A phenylalanine sits in a loop of this bacterial CENP-V/GFA domain-containing protein, right after a histidine and a serine. It belongs to a site that mixes aromatic side chains with polar loops and a few charges, and the binder facing it is a nanobody. Every structure and every effect on binding described here comes from computer prediction, not measurement.

The target: MRPRYSGSCLCGSIRFDVTGPFDGFYLCYCKHCQKDSGSAHAASLFIPPSNIFWHCGQELLTTYRLPGSLHQKSFCQQCGSPVPSLDNQHSFLMVPAGCLDTPILQTPDAKIFVSRQVQWSKGIHHLVEFDELPKGKT

The starting nanobody: EVQLVESGGGLVQPGGSLRLSCTASGMSSSLNLMGWYRQAPGNQRELAATIFGERVTNYADSVKGRFTISRDKNTVYLQMNSLKPEDTAVYYCHLADVLSDGTTAEYWGQGTQVTVSS

Modelled complex:
């Protein structure tokens, strides 16, 4: 029995299912992924293009393809949040881990492009933790 | 310099099998896109099978269930079973290599002929 994952954009207008298991799960620290995610890395899942089923909202998909690169992103034109995208050659589907609503049953295979990792993201395991928002000291 | 060396083509009867191989040298890493495209005379080059990284495979509908792409490090293989005359084409190895700055360089092999005929 293959695992099924449901996913959606932030506003909920785009909804889809992906049939797993995923064939790759990477944390990518390259500069393109930093710009794309607005974070230190992108958490990307890879699977054959035929494994996605779109329930609704495909008309809201917008795709940007970076010239000269495999890098691309698809997002909801209404809320901007990332959704799965096909590469230029339609050879693989990239699924942003954060757009899945079902818990991911696999762990990342590797961190890649760590030579490009920003310094502020190193040592984050040592940060003070709060269960909710930080409280003011008064 | 990246180089692609293809082998394994030839003449086979309908229903037969062939195994193509393509070895890439000079690549940056194994997390890249490799595959096989084919071109019959008078037609455009079309995707047959691809593999991203080591496990993400994709196939043209016309070859699903008959062809299997696999990879061992820098060598990609295409196992072609139950071959039909319409599979006759020149098969080109393709590499899209992801460089350290995130850009992609694409490379093509010289092509290997596959002929399926009685």
């Amino acid at each position: 029995m293959r695992p099924r994952y449901s996913g959606s954009c932030l506003c909920g207008s785009i909804r889809f299912d992906v049939t797993g298991p995923f064939d790759g799960f990477y944390l990518c620290y390259c500069k393109h992924c930093q710009k794309d995610s607005g974070s230190a890395h992108a958490a990307s899942l890879f699977i054959p293009p035929s494994n996605i089923f779109w329930h609704c909202g495909q008309e809201l998909l917008t795709t940007y393809r970076l010239p000269g690169s495999l890098h691309q992103k698809s997002f909801c034109q209404q809320c901007g949040s990332p959704v799965p995208s096909l590469d230029n050659q339609h050879s693989f589907l990239m699924v942003p881990a954060g757009c899945l609503d079902t818990p991911i049953l696999q762990t990342p295979d590797a961190k890649i492009f760590v030579s490009r990792q920003v310094q502020w993201s190193k040592g984050i395991h040592h940060l003070v933790e709060f269960d909710e928002l930080p409280k003011g000291k008064t | 310099e990246v180089q692609l060396v293809e082998s394994g083509g030839g003449l086979v009867q309908p229903g037969g099998s062939l195994r193509l191989s393509c070895t890439a040298s000079g690549m940056s890493s194994s997390l890249n896109l490799m595959g096989w495209y084919r071109q019959a005379p008078g037609n455009q080059r079309e995707l047959a099978a691809t593999i991203f990284g080591e496990r993400v495979t994709n196939y043209a509908d016309s070859v699903k269930g008959r062809f299997t792409i696999s990879r061992d490090k820098n060598t990609v293989y295409l196992q072609m079973n139950s071959l039909k005359p319409e599979d006759t084409a020149v098969y080109y190895c393709h590499l899209a290599d992801v460089l350290s700055d995130g850009t992609t360089a694409e490379y093509w092999g010289q092509g290997t002929q596959v002929t399926v005929s009685s």

Numbering runs sequentially along each chain, without an antibody scheme. Mutations are always in the binder, and each candidate is built on the incumbent, the best design so far.

At the outset, the binder's CDR1 touches the target's Tyr26, Ile112 and Ser91. CDR2 covers target residues Asp23, Phe46 to Pro49, and His90 to Phe92, while CDR3 reaches the target's Gly68–Leu70 loop, Phe113 and Arg116.

Q: Is predicted binding preserved with Leu31→Arg + Phe52→Val + Ser100→Leu?

A: No, it's reduced, and no reliable pose emerges. Leu31 rested against the target's Tyr26 and Ile112, Phe52 against its Phe46 and Phe92, and Ser100's backbone hydrogen-bonded to its Arg116. Putting a charge on one greasy patch and shrinking the side chain on another could both hurt, but the effects can't be separated.

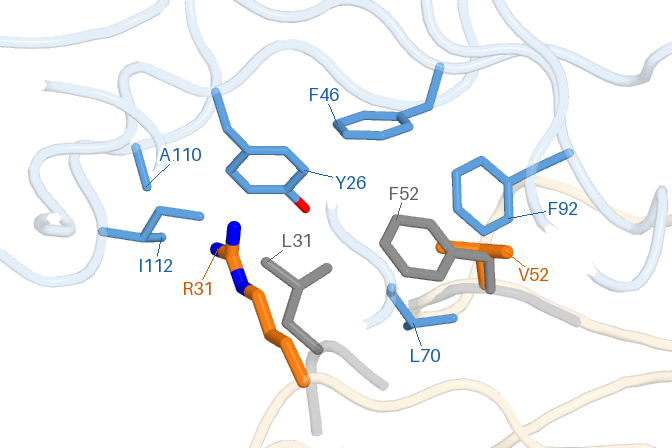
Leu31→Arg and Phe52→Val overlaid on the earlier pose near target Tyr26, Phe46 and Phe92, with old side chains gray, new ones orange and target residues blue. Dashes in these pictures mark polar contacts in a single prediction; a bond that most other predictions lack is treated as absent in the text.

Q: Which better describes Thr104→Leu: a stronger predicted binder than the incumbent, or a weaker one?

A: Neither; it is predicted to bind equivalently, so Thr104 stays. The threonine hydrogen-bonds to the backbone of target Gly68 and Leu70 and lies against Ser69 and Leu70. Leucine keeps only the Leu70 packing, suggesting that those hydrogen bonds are dispensable or that nonpolar contact compensates.

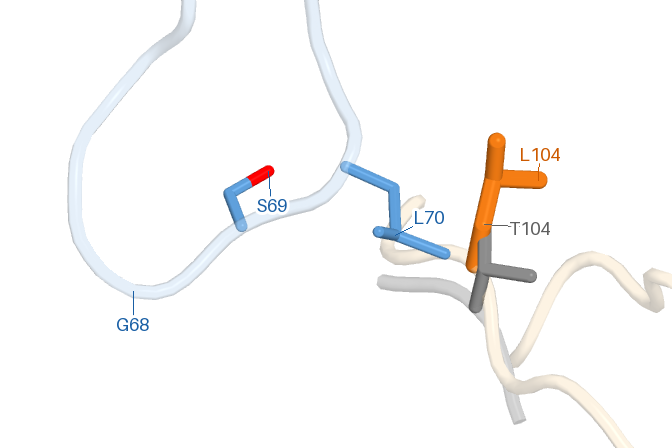
Thr104→Leu beside target Gly68, Ser69 and Leu70.

Q: Is Leu31→Phe + Leu33→Ser + Phe52→Asn a weaker or stronger partner for the target?

A: Weaker, the prediction suggests, with no dependable placement. Besides altering position 31, this candidate shortens Leu33, which touched target Ser91, and offers a polar amide to target Phe46 and Phe92. Lost hydrophobic surface is a plausible cause.

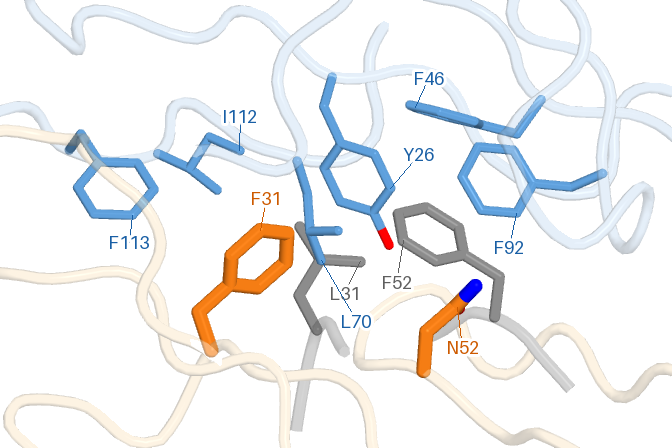
Phe52→Asn and Leu31→Phe near target Tyr26, Phe46, Phe92 and Ile112.

Q: Would Leu99→Val + Thr103→Ser bind the target more weakly than the incumbent, or more strongly?

A: Probably neither; the two are modelled as roughly equal, and the incumbent stands. Position 99 grazes target Phe113 before and after, and position 103 only skims the target around Gly68. Trimming such marginal residues seems to cost little, even though binder Asn58 leaves target Pro49.

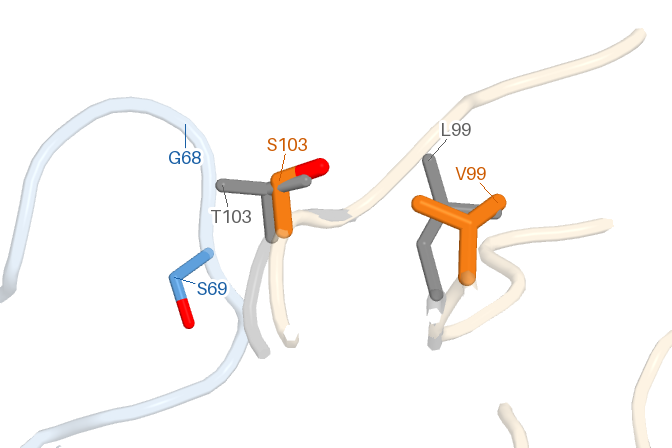
Thr103→Ser and Leu99→Val with target Gly68 and Ser69.

Q: Does Leu31→Phe + Thr50→Tyr + Ser100→Arg improve predicted binding, or is it a liability?

A: It's a predicted liability, and the complex becomes uncertain. Thr50 fitted against target Ser91 and hydrogen-bonded to it, a job for which tyrosine may be too long. Arg100 might also repel target Arg116, or Phe31 crowd target Tyr26.

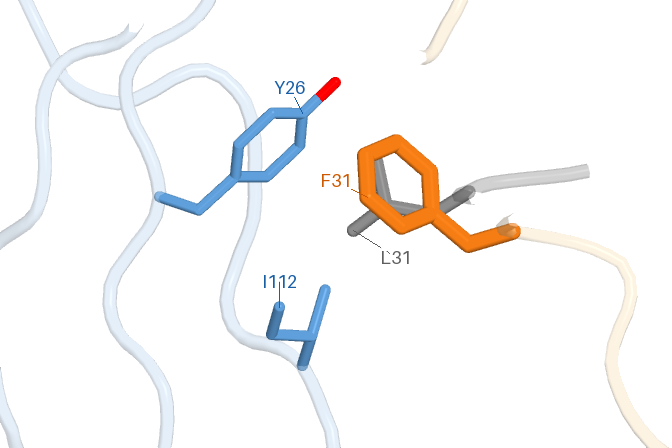
Leu31→Phe overlaid on the earlier pose, by target Tyr26 and Ile112.

Q: Is binding expected to survive Phe52→Tyr + Gly102→Arg + Thr104→Ile?

A: No, it's expected to fall, and the nanobody has no convincing pose. Gly102 and Thr104 both held the target's Gly68–Leu70 loop through backbone hydrogen bonds. Replacing a flexible glycine could distort CDR3, while Tyr52 brings a hydroxyl to the target's phenylalanines.

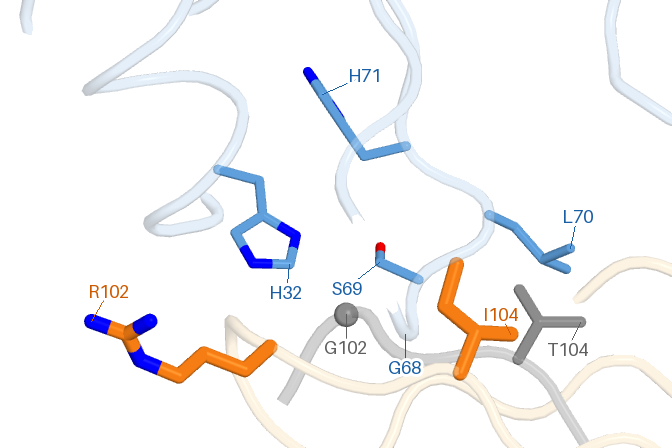
Thr104→Ile and Gly102→Arg near target His32 and the Gly68–His71 stretch.

Q: Which better describes Phe52→Arg: a stronger predicted binder or a weaker one?

A: A weaker one in the prediction, and this mutation alone is enough to lose a credible pose. Arginine can stack on aromatic rings, but its charge is costly to bury. Target Phe46 and Phe92 apparently prefer a nonpolar neighbor.

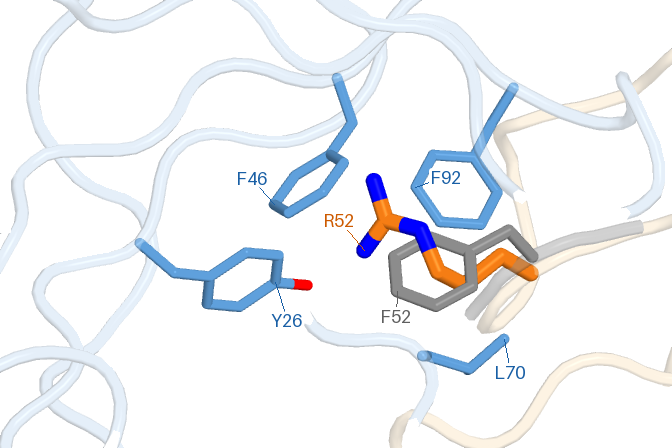
Phe52→Arg overlaid on the earlier pose, near target Phe46 and Phe92.

Q: Is Phe52→Tyr + Arg55→Tyr + Asn58→Ser modelled as a weaker or stronger partner?

A: Weaker, it appears, without a trustworthy pose. Arg55 hydrogen-bonded to the backbone of target Asp23 and formed a salt bridge with target Asp109, which tyrosine cannot do. Asn58 touched target Pro49 and Ser91 and bonded to the His90 backbone, possibly beyond serine's reach. Any of these CDR2 changes could be responsible.

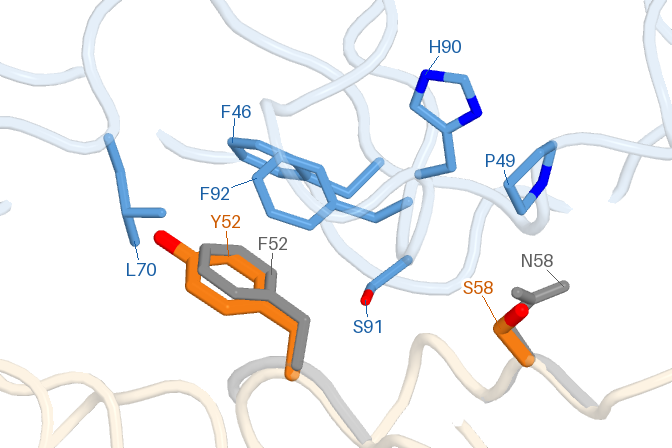
Asn58→Ser and Phe52→Tyr overlaid on the earlier pose, with target Phe46, Pro49 and His90 to Phe92.

Q: Would Ser30→Phe + Val56→Ile + Ala105→Pro be predicted to bind more weakly or more strongly?

A: More strongly, most likely, and it becomes the incumbent. Ile56 keeps valine's contacts with target Asp23, Phe46, Ile47, Pro48 and Phe92, perhaps filling the space better. Phe30, like the serine, has no lasting contact, and Pro105 just brushes target Gly68 but may stiffen CDR3.

Elsewhere, binder Ser100 gains packing against target Phe113 and another hydrogen bond to Arg116, while binder Tyr37 loses its bond to target Gln89. The credit belongs to the combination.

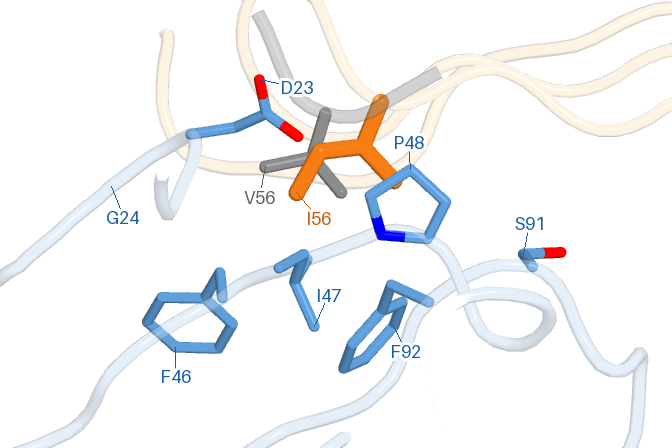
Val56→Ile among target Asp23, Phe46, Ile47, Pro48 and Phe92.

Q: Does Ser100→Lys + Thr104→Ile + Pro105→Met help predicted binding, or is it a liability?

A: It improves predicted binding by a wide margin and takes over as incumbent. Ile104 lies against target Leu70 and His71, with backbone hydrogen bonds to Ser69 and Leu70. Lys100 retains only its backbone bond to target Arg116, and Met105 hardly meets the target. Binder Leu33 shifts from target Leu70 to Phe92. Better hydrophobic seating may contribute, though the contacts don't account for so large a gain.

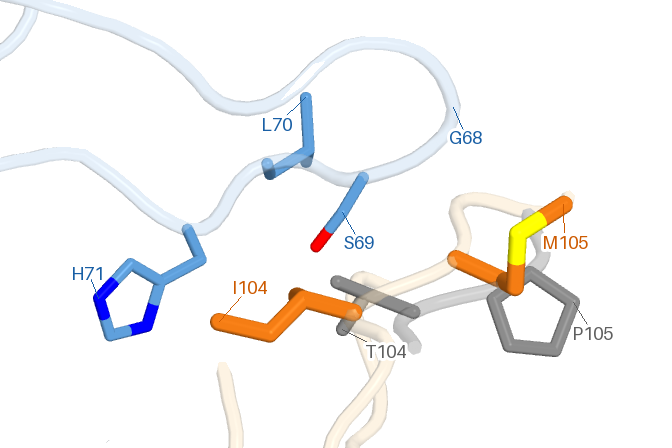
Thr104→Ile and Pro105→Met along target Gly68 to His71.

Q: Is predicted binding preserved with Phe52→Tyr?

A: No, it's sharply reduced, and the pose is no longer reliable. The only addition is a hydroxyl on the ring that packed against target Phe46 and Phe92. There may be no room for it, or no hydrogen-bond partner. It could also have been enough to sink both earlier candidates carrying Tyr52.

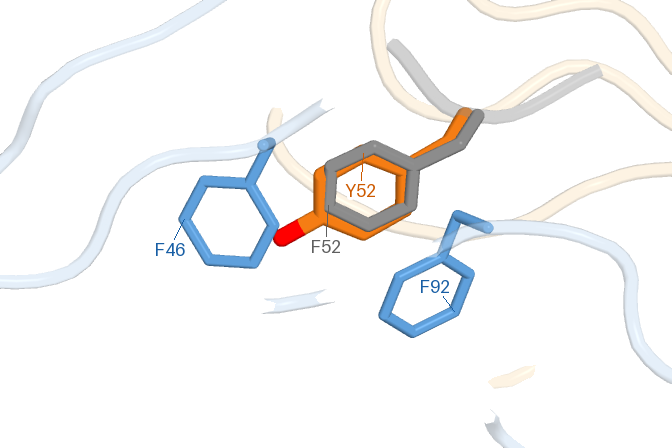
Phe52→Tyr beside target Phe46 and Phe92.

Q: Which better describes Thr103→Asn: a stronger predicted binder than the incumbent, or a weaker one?

A: A stronger one, by prediction, and it is carried forward. Threonine pressed on target Ser69, whereas asparagine only grazes Gly68, so the benefit looks indirect. Binder Val98 moves from target Phe113 to Phe92, Leu99 reaches target Phe46, and Lys100 settles on target Phe113, while binder Asn58 and Gly102 lose hydrogen bonds. Asparagine is comfortable in turns and may let CDR3 face the aromatic patch.

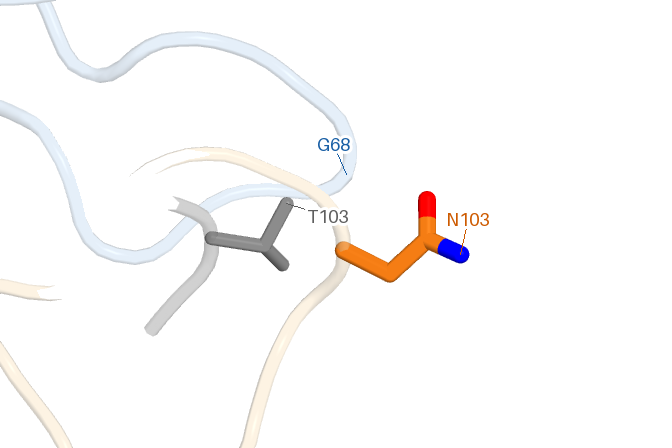
Thr103→Asn near target Gly68, with the old binder laid onto the new pose.

Q: Is Lys100→Thr + Ile104→Thr a weaker or stronger partner for the target?

A: Much weaker, according to the prediction. Position 100 trades packing on target Phe113 for a backbone bond to Arg116, and Thr104 recovers its bond to the target's Leu70 backbone. Meanwhile binder Leu33 and Val98 leave target Phe92, and Leu99 leaves target Phe46. The added hydrogen bonds seem a poor exchange for that packing.

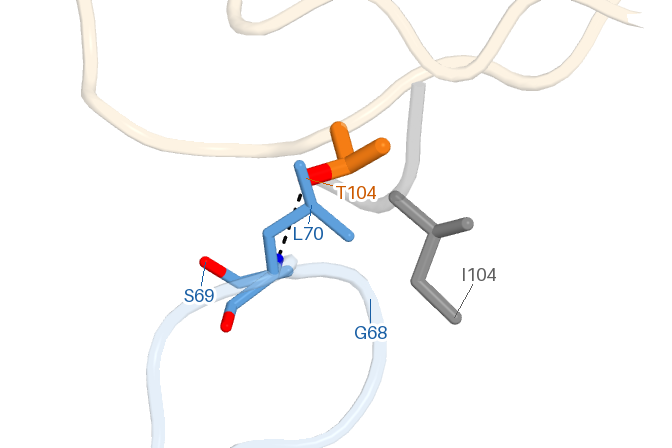
Ile104→Thr against target Gly68, Ser69 and Leu70.

Q: Would Phe30→Tyr + Phe52→Val + Asp101→Phe bind more weakly than the incumbent, or more strongly?

A: Far more weakly, the modelling suggests, with no settled pose. Asp101 lay against target Cys30 and His32, hydrogen-bonded to the Lys31 backbone and formed a salt bridge with Arg116. Phenylalanine can't supply that polar chemistry. Phe30 only brushed target Tyr26, but Phe52 is gone too, so the aspartate's share is unknown.

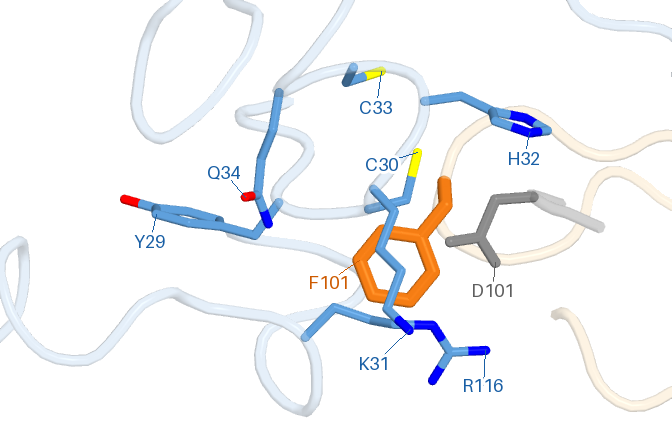
Asp101→Phe overlaid on the earlier pose, near target Cys30, Lys31, His32 and Arg116.

Q: Does Leu31→Ile + Ile104→Ala improve predicted binding, or is it a liability?

A: Neither; it's computed to be neutral, and the incumbent remains. Ile31 meets target Tyr26 as leucine did. Ala104 keeps the backbone hydrogen bond to target Gly68 and touches Ser69 and Leu70, suggesting that bulk isn't essential at this position.

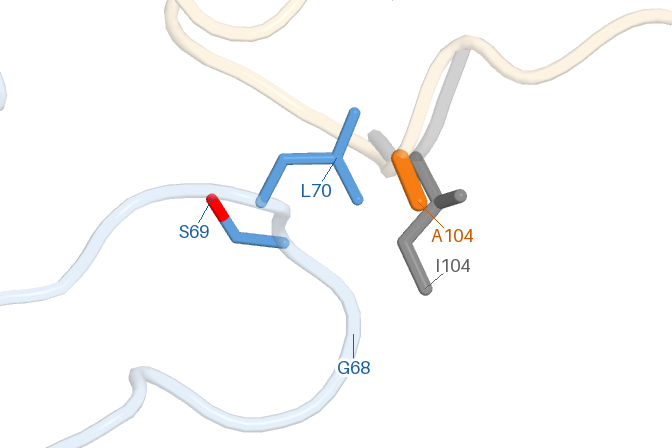
Ile104→Ala beside target Gly68, Ser69 and Leu70.

Q: Is predicted binding preserved with Lys100→Thr + Met105→Pro?

A: Preserved and improved in the prediction, giving a new incumbent. Pro105 packs against target Leu70, which methionine only skimmed. Thr100 gives up lysine's packing on target Phe113 and lightly touches it and His32. Thr100 also appeared in the much weaker candidate with Thr104, so that loss probably came from Thr104 or from the pairing.

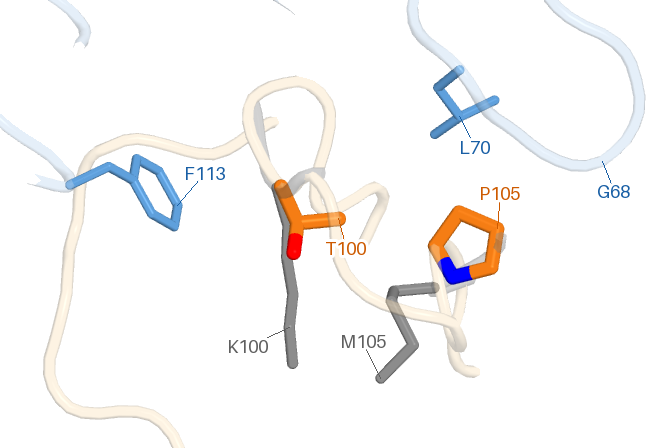
Met105→Pro and Lys100→Thr with target Gly68, Leu70 and Phe113.

Q: Which better describes Thr100→Ile: a stronger predicted binder or a weaker one?

A: A far weaker one, as computed, so Thr100 stays. Both side chains merely graze target His32 and Phe113, and isoleucine also brushes Ser69, so the contacts don't explain the drop. Serine, lysine and threonine have all served in incumbents, hinting that this position prefers a polar group.

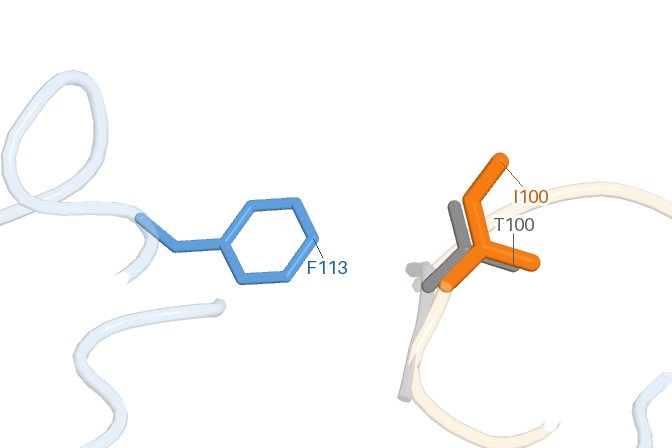
Thr100→Ile near target Phe113.

The best design overall carries Ser30→Phe + Val56→Ile + Ser100→Thr + Thr103→Asn + Thr104→Ile + Ala105→Pro. It is predicted to bind far better than the start, with a confidently modelled interface.

Its sequence: EVQLVESGGGLVQPGGSLRLSCTASGMSSFLNLMGWYRQAPGNQRELAATIFGERITNYADSVKGRFTISRDKNTVYLQMNSLKPEDTAVYYCHLADVLTDGNIPEYWGQGTQVTVSS

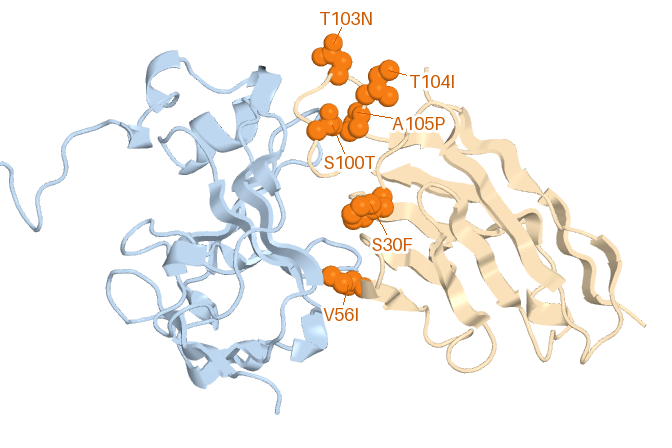
The whole final complex, with the target pale blue, the binder pale orange and side chains that differ from the start as orange spheres.

So what does this target want? Above all, the predictions favor nonpolar cover for its Phe46 and Phe92. Binder Phe52 contacts both, and every candidate replacing it fares worse, even with tyrosine. Aliphatic side chains at binder positions 33, 56, 98 and 99 complete that cover. Leucine or isoleucine at 31 suits target Tyr26, and Pro105 rests on target Leu70.

Around this core, the favored design keeps polar partners: binder Thr50 for target Ser91, Asn58 for the target's Gln89 backbone, Arg55 for target Asp23, and Asp101 for target Arg116 and the Lys31 backbone. These were only changed alongside other mutations, so their individual worth is less certain.

In CDR3, the predictions favor asparagine at 103 and a polar residue at 100, although neither touches the target much. Position 104 accepts nonpolar side chains of different sizes. They argue against a hydroxyl or charge at 52, isoleucine at 100, and changes that gain hydrogen bonds while pulling the binder off the target's aromatic patch.